The target is a YdhG-like domain-containing protein from Hydrogenoanaerobacterium saccharovorans, and the sequence used here may be a single domain of it.

Target sequence: MITNPKEELRAYSEIDGEKGESMANNKLVDEYINSKESPQRDWLLLFIDYMRTNYPQIEETISYQMPTYILEKGKNRNYIAFGTPNTHFTLHTMDFDYIQKFHEQYPSSGKGKGCVNVDYSDGDMHKELLHSIDEIIKRHFNRQ

Its binding site is built mostly from strands and loops. The strands supply Ser63, Met66, Tyr79, Thr90, His92 and Cys115. The loops add Tyr64, Gln65, Pro85, His88, Met94 and the basic residues Lys75, Arg77 and Lys113, while Phe96 sits in a helix.

The starting design is a 67-residue helical minibinder: QSDDEIFAEQLATAIVEGKLTPTEALEMILEMHKDGGINDPENVAIELAKFLGADPEQLIKKLKELQ

Predicted complex (target, then binder):
Amino acid sequence: MITNPKEELRAYSEIDGEKGESMANNKLVDEYINSKESPQRDWLLLFIDYMRTNYPQIEETISYQMPTYILEKGKNRNYIAFGTPNTHFTLHTMDFDYIQKFHEQYPSSGKGKGCVNVDYSDGDMHKELLHSIDEIIKRHFNRQ
Amino acid sequence: QSDDEIFAEQLATAIVEGKLTPTEALEMILEMHKDGGINDPENVAIELAKFLGADPEQLIKKLKELQ
């Protein structure tokens, strides 16, 4: 049984021993990235490249006027979306329990039930947000 | 179905399932608006009220108080 979301998604994308096929990069997301300057663009490139490299099977789109990765549609809708307001990078999701734990560990990340904020000056938090992406995806696809 | 309607329906579902209070849903609407994801937070609150069967004027009043 695959217990790691990257391995689970990789197994779904493989067809009879061939490498799995990835979804095409969304040109609207590329346009969004290119409309931004430093520091917003630098953060977007890091996280979007991470999603494209590690989760190529996850649908990439523009929703809520921001880059969004759709984990599930319909009744159990969940996603990871990246916001770039002027002073901080924002990760949005419907995984409220994970977000609450993040706020408890990093109180400067705000109080939002569905989002965490990280000042653009805080590059050390890149790793924590990448870990959060992995955990949110693992939690979504391992639920049953 | 618009992004506003999808988001509102998702918030309503979370409220019905006990995962979110109505106040927390309104705060999420405002957070998404602040981040540029929603242009008209009052429209999302109206849609939320429709999905809940609630009074939209009361949700808009609360939304304004939270700003």
């Amino acid at each position: 049984m695959i217990t790691n979301p990257k391995e689970e998604l990789r197994a779904y994308s493989e067809i009879d021993g061939e490498k799995g096929e990835s979804m095409a990069n969304n040109k609207l997301v590329d346009e969004y990235i290119n409309s931004k300057e430093s520091p917003q663009r630098d953060w977007l490139l890091l996280f979007i490249d991470y999603m494209r490299t590690n989760y190529p099977q996850i649908e990439e789109t523009i929703s809520y006027q921001m880059p969004t990765y759709i984990l599930e549609k319909g009744k159990n809708r969940n996603y990871i979306a990246f916001g770039t307001p002027n002073t901080h990078f924002t990760l949005h999701t419907m995984d409220f329990d994970y977000i609450q734990k993040f706020h408890e560990q990093y109180p400067s990340s705000g109080k939002g039930k569905g989002c965490v904020n990280v000042d653009y000056s805080d590059g050390d938090m890149h790793k924590e947000l990448l870990h959060s992406i992995d955990e949110i995806i693992k939690r979504h696809f391992n639920r049953q | 179905q618009s992004d506003d309607e999808i988001f509102a329906e998702q918030l309503a579902t979370a409220i019905v399932e006990g995962k979110l209070t109505p106040t927390e849903a309104l705060e999420m609407i405002l957070e998404m608006h602040k981040d540029g994801g929603i242009n008209d937070p009052e429209n999302v609150a109206i849609e939320l009220a429709k999905f809940l069967g609630a009074d939209p004027e009361q949700l808009i009043k609360k939304l304004k108080e939270l700003q």

All structures and binding effects described here are computed, and none has been measured. Each trial mutates the template, meaning the best design so far, and is compared with it. Residues mentioned with numbers below 60 are the binder's, and the rest are the target's.

Trial 1 makes I6L in the binder's first helix, where Ile6 rests against the target's Arg77. The mutation is predicted to be advantageous and enters the template. Leu6 touches the same arginine, so the contacts do not explain the gain, though leucine generally suits a helix better than beta-branched isoleucine.

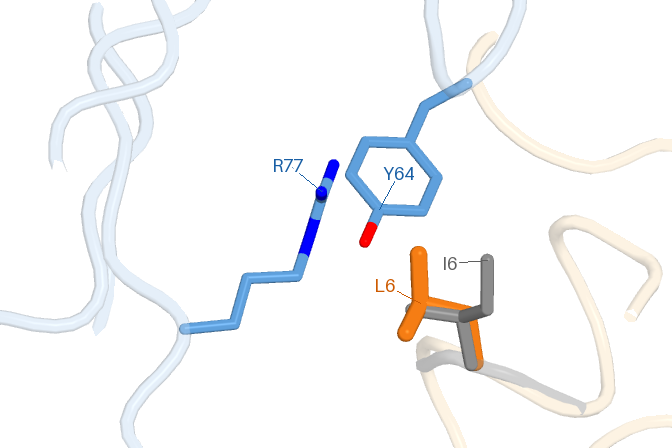
I6L near Tyr64 and Arg77, with the old side chain in gray, the new one in orange and target residues in blue. Each close-up shows one of several predicted models, with close polar atoms joined by dashes; the discussion ignores those that don't recur across predictions.

Trial 2 tests K34H in the second helix, where Lys34 only grazes the target's Pro85. Binding is predicted to be about the same, and the template is unchanged. His34 is just as peripheral.

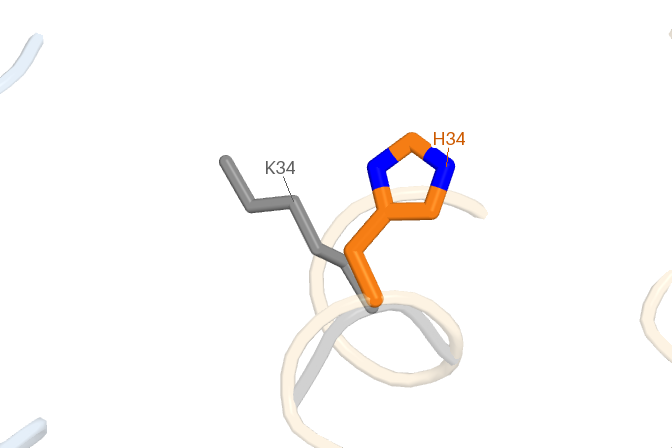
K34H, with no target residue close enough to be drawn.

In trial 3, E31S replaces a second-helix glutamate that lies against the target's Cys115. This design is predicted to bind far worse. Ser31 merely brushes His92 and Cys115, and the binder's Lys19 loses contact with Phe96. Serine may be too small here, or the lost negative charge may matter.

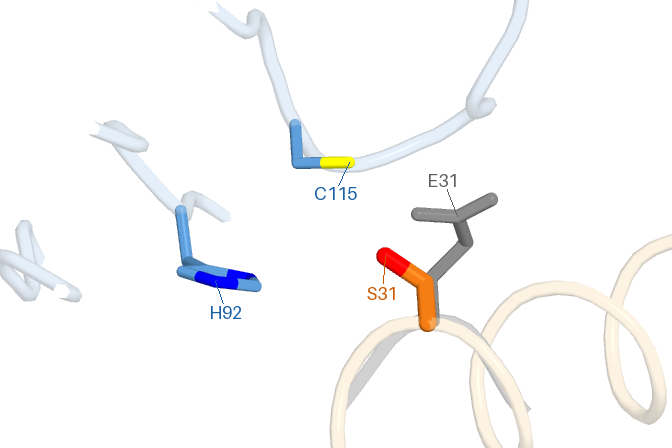
E31S beside the target's His92 and Cys115.

Trial 4 introduces D3L near the start of the first helix. Asp3 hydrogen-bonds to the target's Ser63 and the backbone of Tyr64, and also leans on Tyr64. The mutation is predicted to be severely damaging. Leu3 still touches the tyrosine, and the binder's Met28 gains contact with Gly114, but a hydrocarbon side chain cannot make the hydrogen bonds, which probably explains the loss.

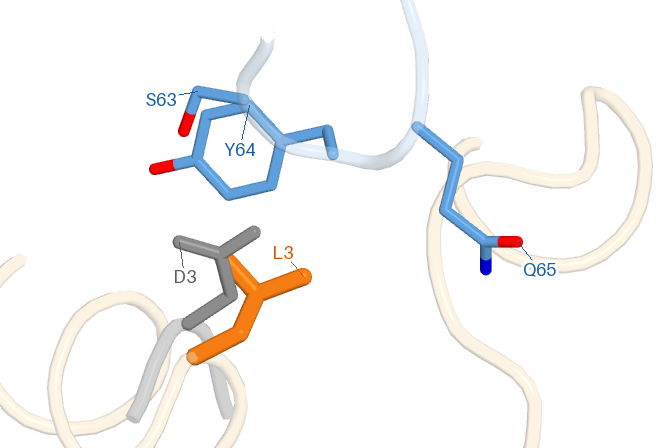
D3L with the target's Ser63, Tyr64 and Gln65.

Trial 5 returns to Lys34, at the fringe of Pro85, with K34I. It is predicted to be tolerated, without displacing the template. Ile34 also hardly reaches the proline, suggesting that this position contributes little whether it is basic, aromatic or aliphatic.

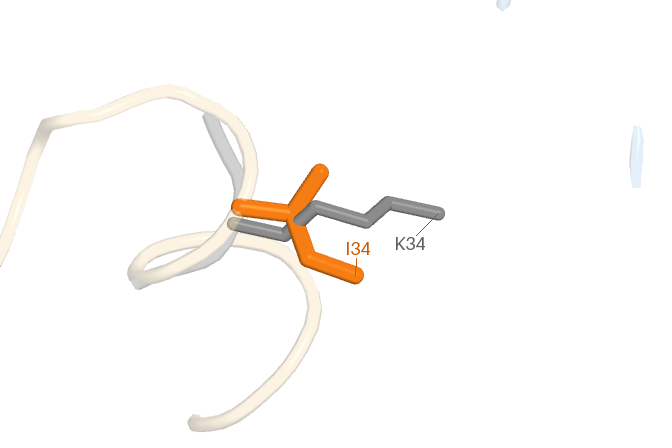
K34I, with no target residue near enough to appear.

Trial 6, D3F, puts a ring in place of the aspartate that bonds to Ser63 and Tyr64. It is predicted to destabilize the complex greatly. Phe3 makes only glancing contact with Ser63, and the backbone of the binder's Gly36 loses its hydrogen bond to Gln65. Hydrophobic bulk again seems a poor substitute for a small hydrogen-bond acceptor.

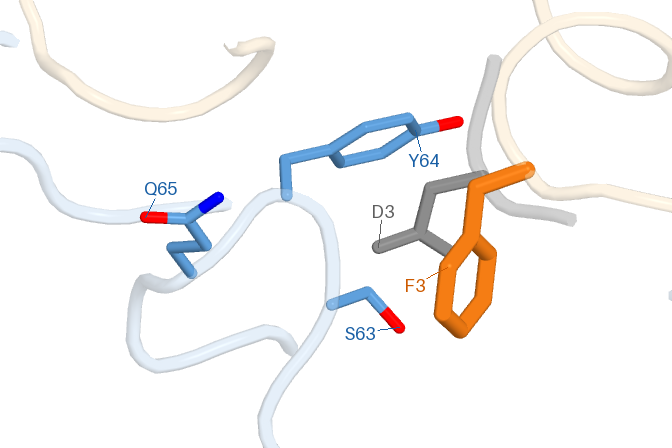
D3F with the target's Ser63, Tyr64 and Gln65.

In trial 7, L6F alters the leucine lying against Arg77. The variant is predicted to bind much worse. Phe6 still meets the arginine, so no lost contact accounts for this. The rigid ring may fit the space less well than either aliphatic side chain.

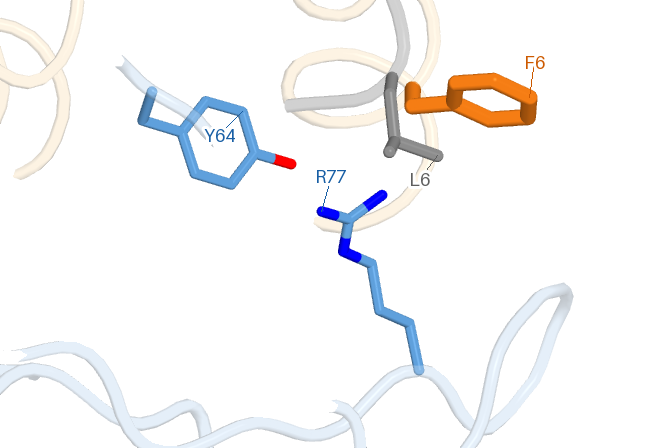
L6F near the target's Tyr64 and Arg77.

Trial 8 makes T13D in the first helix, where Thr13 touches the target's Lys75. The predicted effect is neutral, and the threonine stays. Asp13 does form a salt bridge with Lys75, but the cost of stripping water from both charges may cancel the benefit.

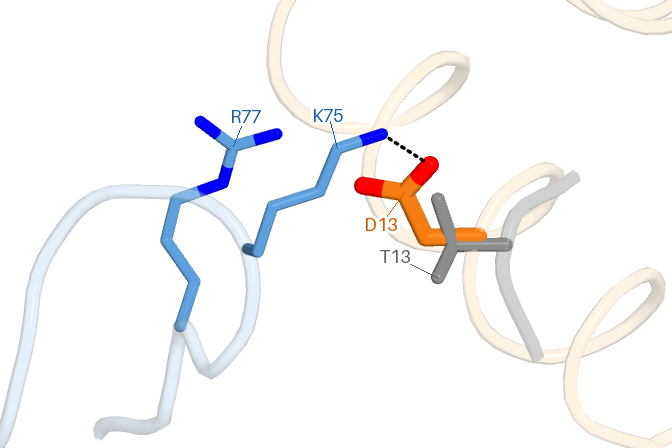
T13D with the target's Lys75 and Arg77.

Trial 9 combines D3R and I38T. Asp3 bonds to Ser63 and Tyr64, while Ile38, in a binder loop, skims Gln65. Together they are predicted to be highly damaging. Thr38 settles against Gln65 and the binder's Met32 gains contact with Met66 and Tyr79, but Arg3 scarcely reaches the aspartate's partners. Also lost are the hydrogen bonds from Gln10 to Arg77 and from Gly36 to Gln65, and Glu31's contact with Cys115. Earlier trials make D3R the likelier cause, although it is not tested alone.

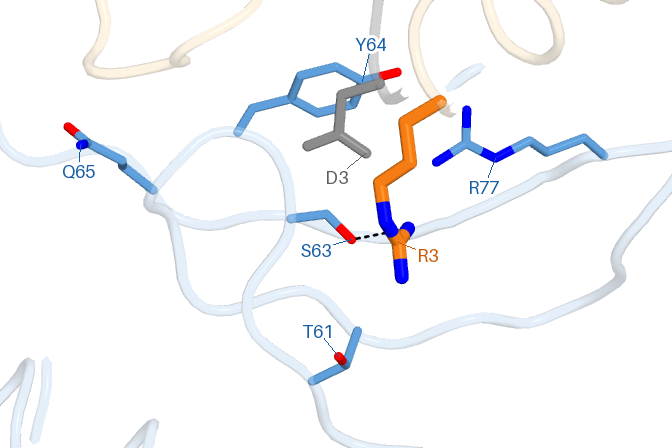
D3R with target residues including Ser63, Tyr64, Gln65 and Arg77.

Trial 10, E31D, shortens the acidic side chain that touches Cys115. This is predicted to stabilize the complex, and the design becomes the template. Asp31 keeps the cysteine contact, and neighboring Met32 now lies against the target's Met66. Set beside E31S, this suggests that a carboxylate is useful here and that the shorter one seats the helix better.

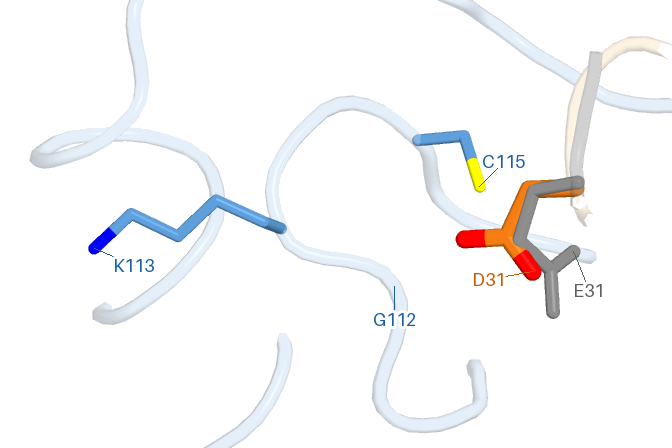
E31D beside the target's Gly112, Lys113 and Cys115.

Trial 11 pairs D3I with D35Q. Asp3 touches Ser63 and bonds to the Tyr64 backbone. Asp35, in the second helix, nestles against the target's Pro85, Thr90 and His92 and hydrogen-bonds to His88 and His92. The pair is predicted to bind far worse. No reliable bound arrangement emerges, so new contacts cannot be described. Removing polar anchors from both helices may be responsible, but their shares cannot be separated.

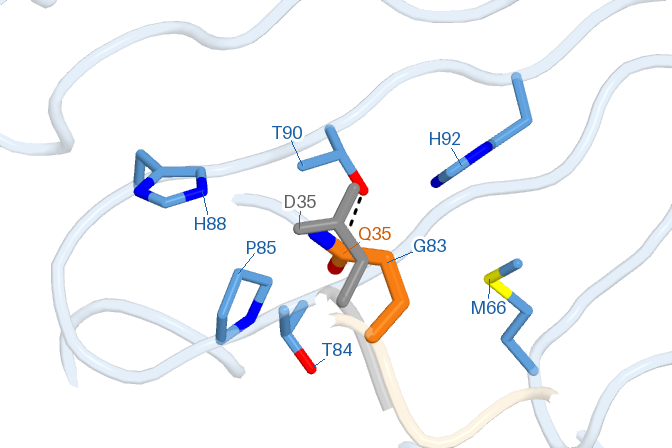
D35Q among target residues including Pro85, His88, Thr90 and His92.

Trial 12 brings Q10D and V44A. Gln10, in the first helix, hydrogen-bonds to Tyr64 and Arg77, whereas Val44, in the third, has no lasting target contact. The combination is predicted to be advantageous, and both mutations join the template. Asp10 keeps the bond to Tyr64 and forms a salt bridge with Arg77, while Ala44 remains off the interface. Leu6 leaves Arg77, but new hydrogen bonds link Asp3 to the Gln65 backbone and the binder's Glu17 and Lys19 to Asn76. The charge pairing is a plausible explanation, though neither mutation is isolated.

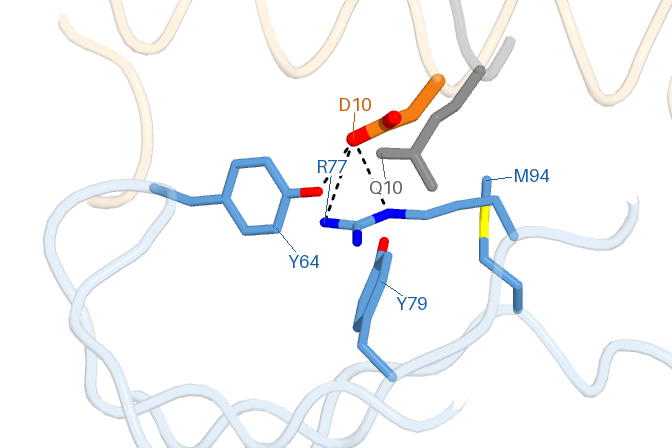
Q10D with the target's Tyr64, Arg77, Tyr79 and Met94.

Trial 13 tests L11I at a first-helix leucine that just reaches the target's Met94. It is predicted to be tolerated, and the template stands. Ile11 has no consistent target contact, so the leucine's light touch probably matters little.

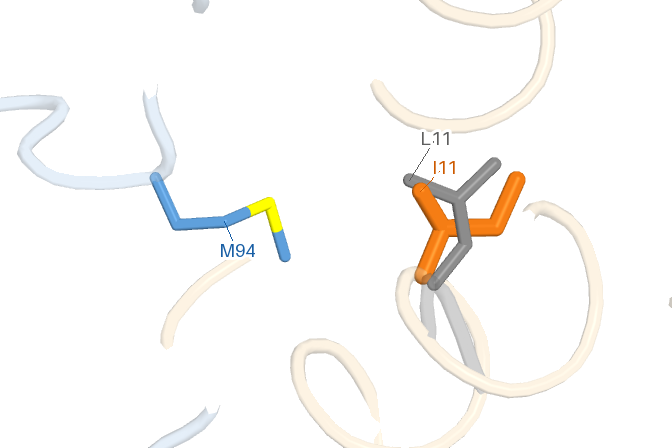
L11I near the target's Met94.

In trial 14, M32W replaces the second-helix methionine lodged against Tyr64, Met66 and His92. The complex is predicted to be strongly destabilized. Trp32 keeps those partners, adds Tyr79 and hydrogen-bonds to His92, yet Asp35 loses its bonds to His88 and Thr90. The large indole may push the helix out of position, so extra contacts need not mean a better fit.

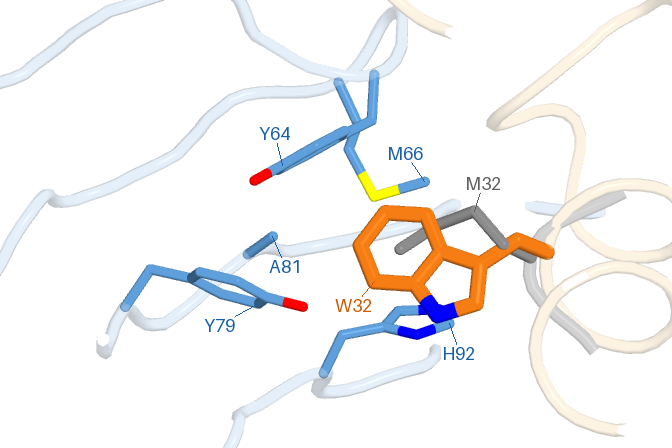
M32W among the target's Tyr64, Met66, Tyr79, Ala81 and His92.

Trial 15 makes D35F, where Asp35 sits against Pro85 and hydrogen-bonds to His88, Thr90 and His92. This variant is predicted to bind worse. Phe35 covers Pro85, Thr90, His92 and Cys115 without hydrogen bonding. The binder's Asp31 loses Cys115, and its Gly37 loses a backbone bond to Gln65. The ring seems to crowd a patch that prefers a small polar group.

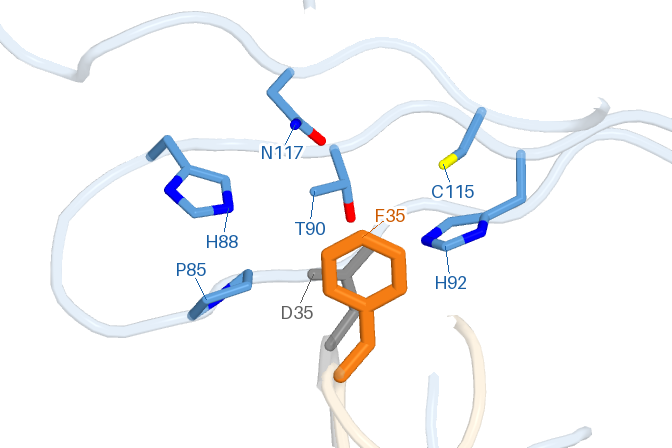
D35F with target residues including Pro85, His88, Thr90, His92 and Cys115.

Trial 16 combines E17V and D35S. Glu17, in the first helix, touches Lys75 and bonds to the Asn76 backbone, while Asp35 bonds to His88, Thr90 and His92. Little change in binding is predicted, and neither mutation is kept. Val17 only brushes Lys75, which Thr13 now contacts, and Lys19 loses its bond to Asn76. Ser35 retains a hydrogen bond to His92, which may be enough there, although the two mutations could be offsetting each other.

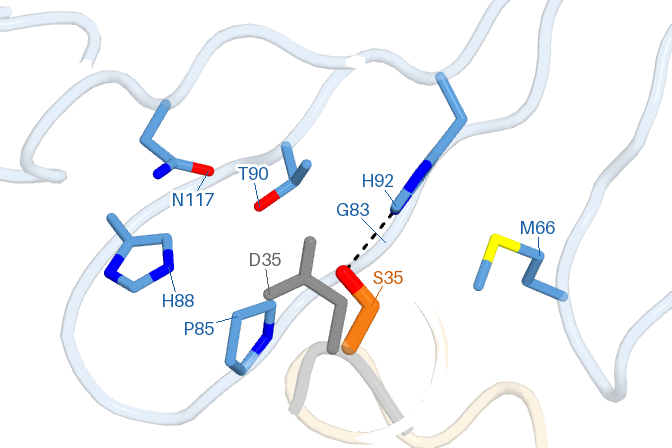
D35S with target residues including Pro85, His88, Thr90 and His92.

Trial 17 makes L20Y in the loop between the first two helices, where Leu20 lies against the target's Phe96 and Lys113. The mutation is predicted to be very damaging. Tyr20 keeps only Phe96, Glu17 and Lys19 lose their bonds to Asn76, and Lys19 also leaves Phe96. The larger ring probably displaces the loop.

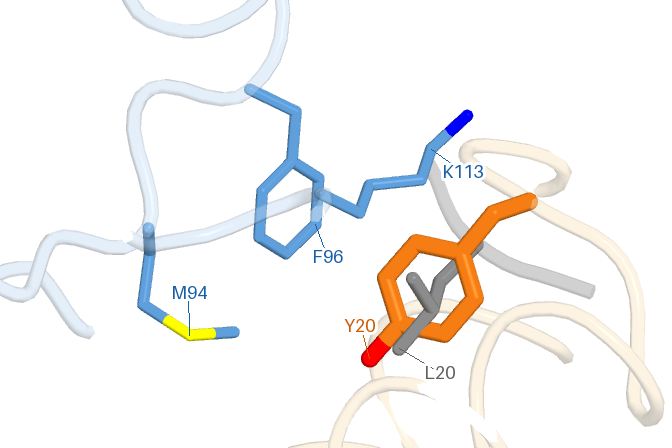
L20Y with the target's Met94, Phe96 and Lys113.

The best design overall comes from trial 12 and carries I6L, Q10D, E31D and V44A. Its modelled interface is confident, and it is predicted to bind far better than the starting design.

Final sequence: QSDDELFAEDLATAIVEGKLTPTEALEMILDMHKDGGINDPENAAIELAKFLGADPEQLIKKLKELQ

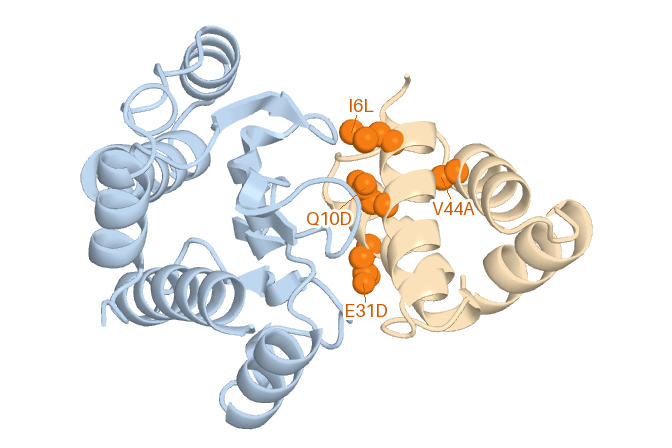
The final complex, with the target in pale blue, the binder in pale orange and side chains that differ from the start as orange spheres.

For this target, the predictions favor short acidic side chains at several binder positions: Asp3 at the backbone of Tyr64 and Gln65, Asp31 against Cys115, and Asp10 paired with Arg77, the last tested only alongside V44A. Position 35 appears to need a small polar group that bonds to His92, with aspartate also reaching His88 and Thr90.

They also favor moderately sized aliphatic residues: Leu6, which ends up against Tyr64, Leu20 against Phe96 and Lys113, and Met32 against Tyr64, Met66 and His92. The binder's Phe7, Glu24 and Met28, and its loop bonds to Gln65, add to the modelled interface but are not probed directly. Positions 11, 13 and 34 accept the changes tried, with no predicted gain. The changes to avoid are aromatic rings at positions 6, 20, 32 and 35, serine at 31, and replacement of Asp3 with a hydrophobic or, probably, a basic residue.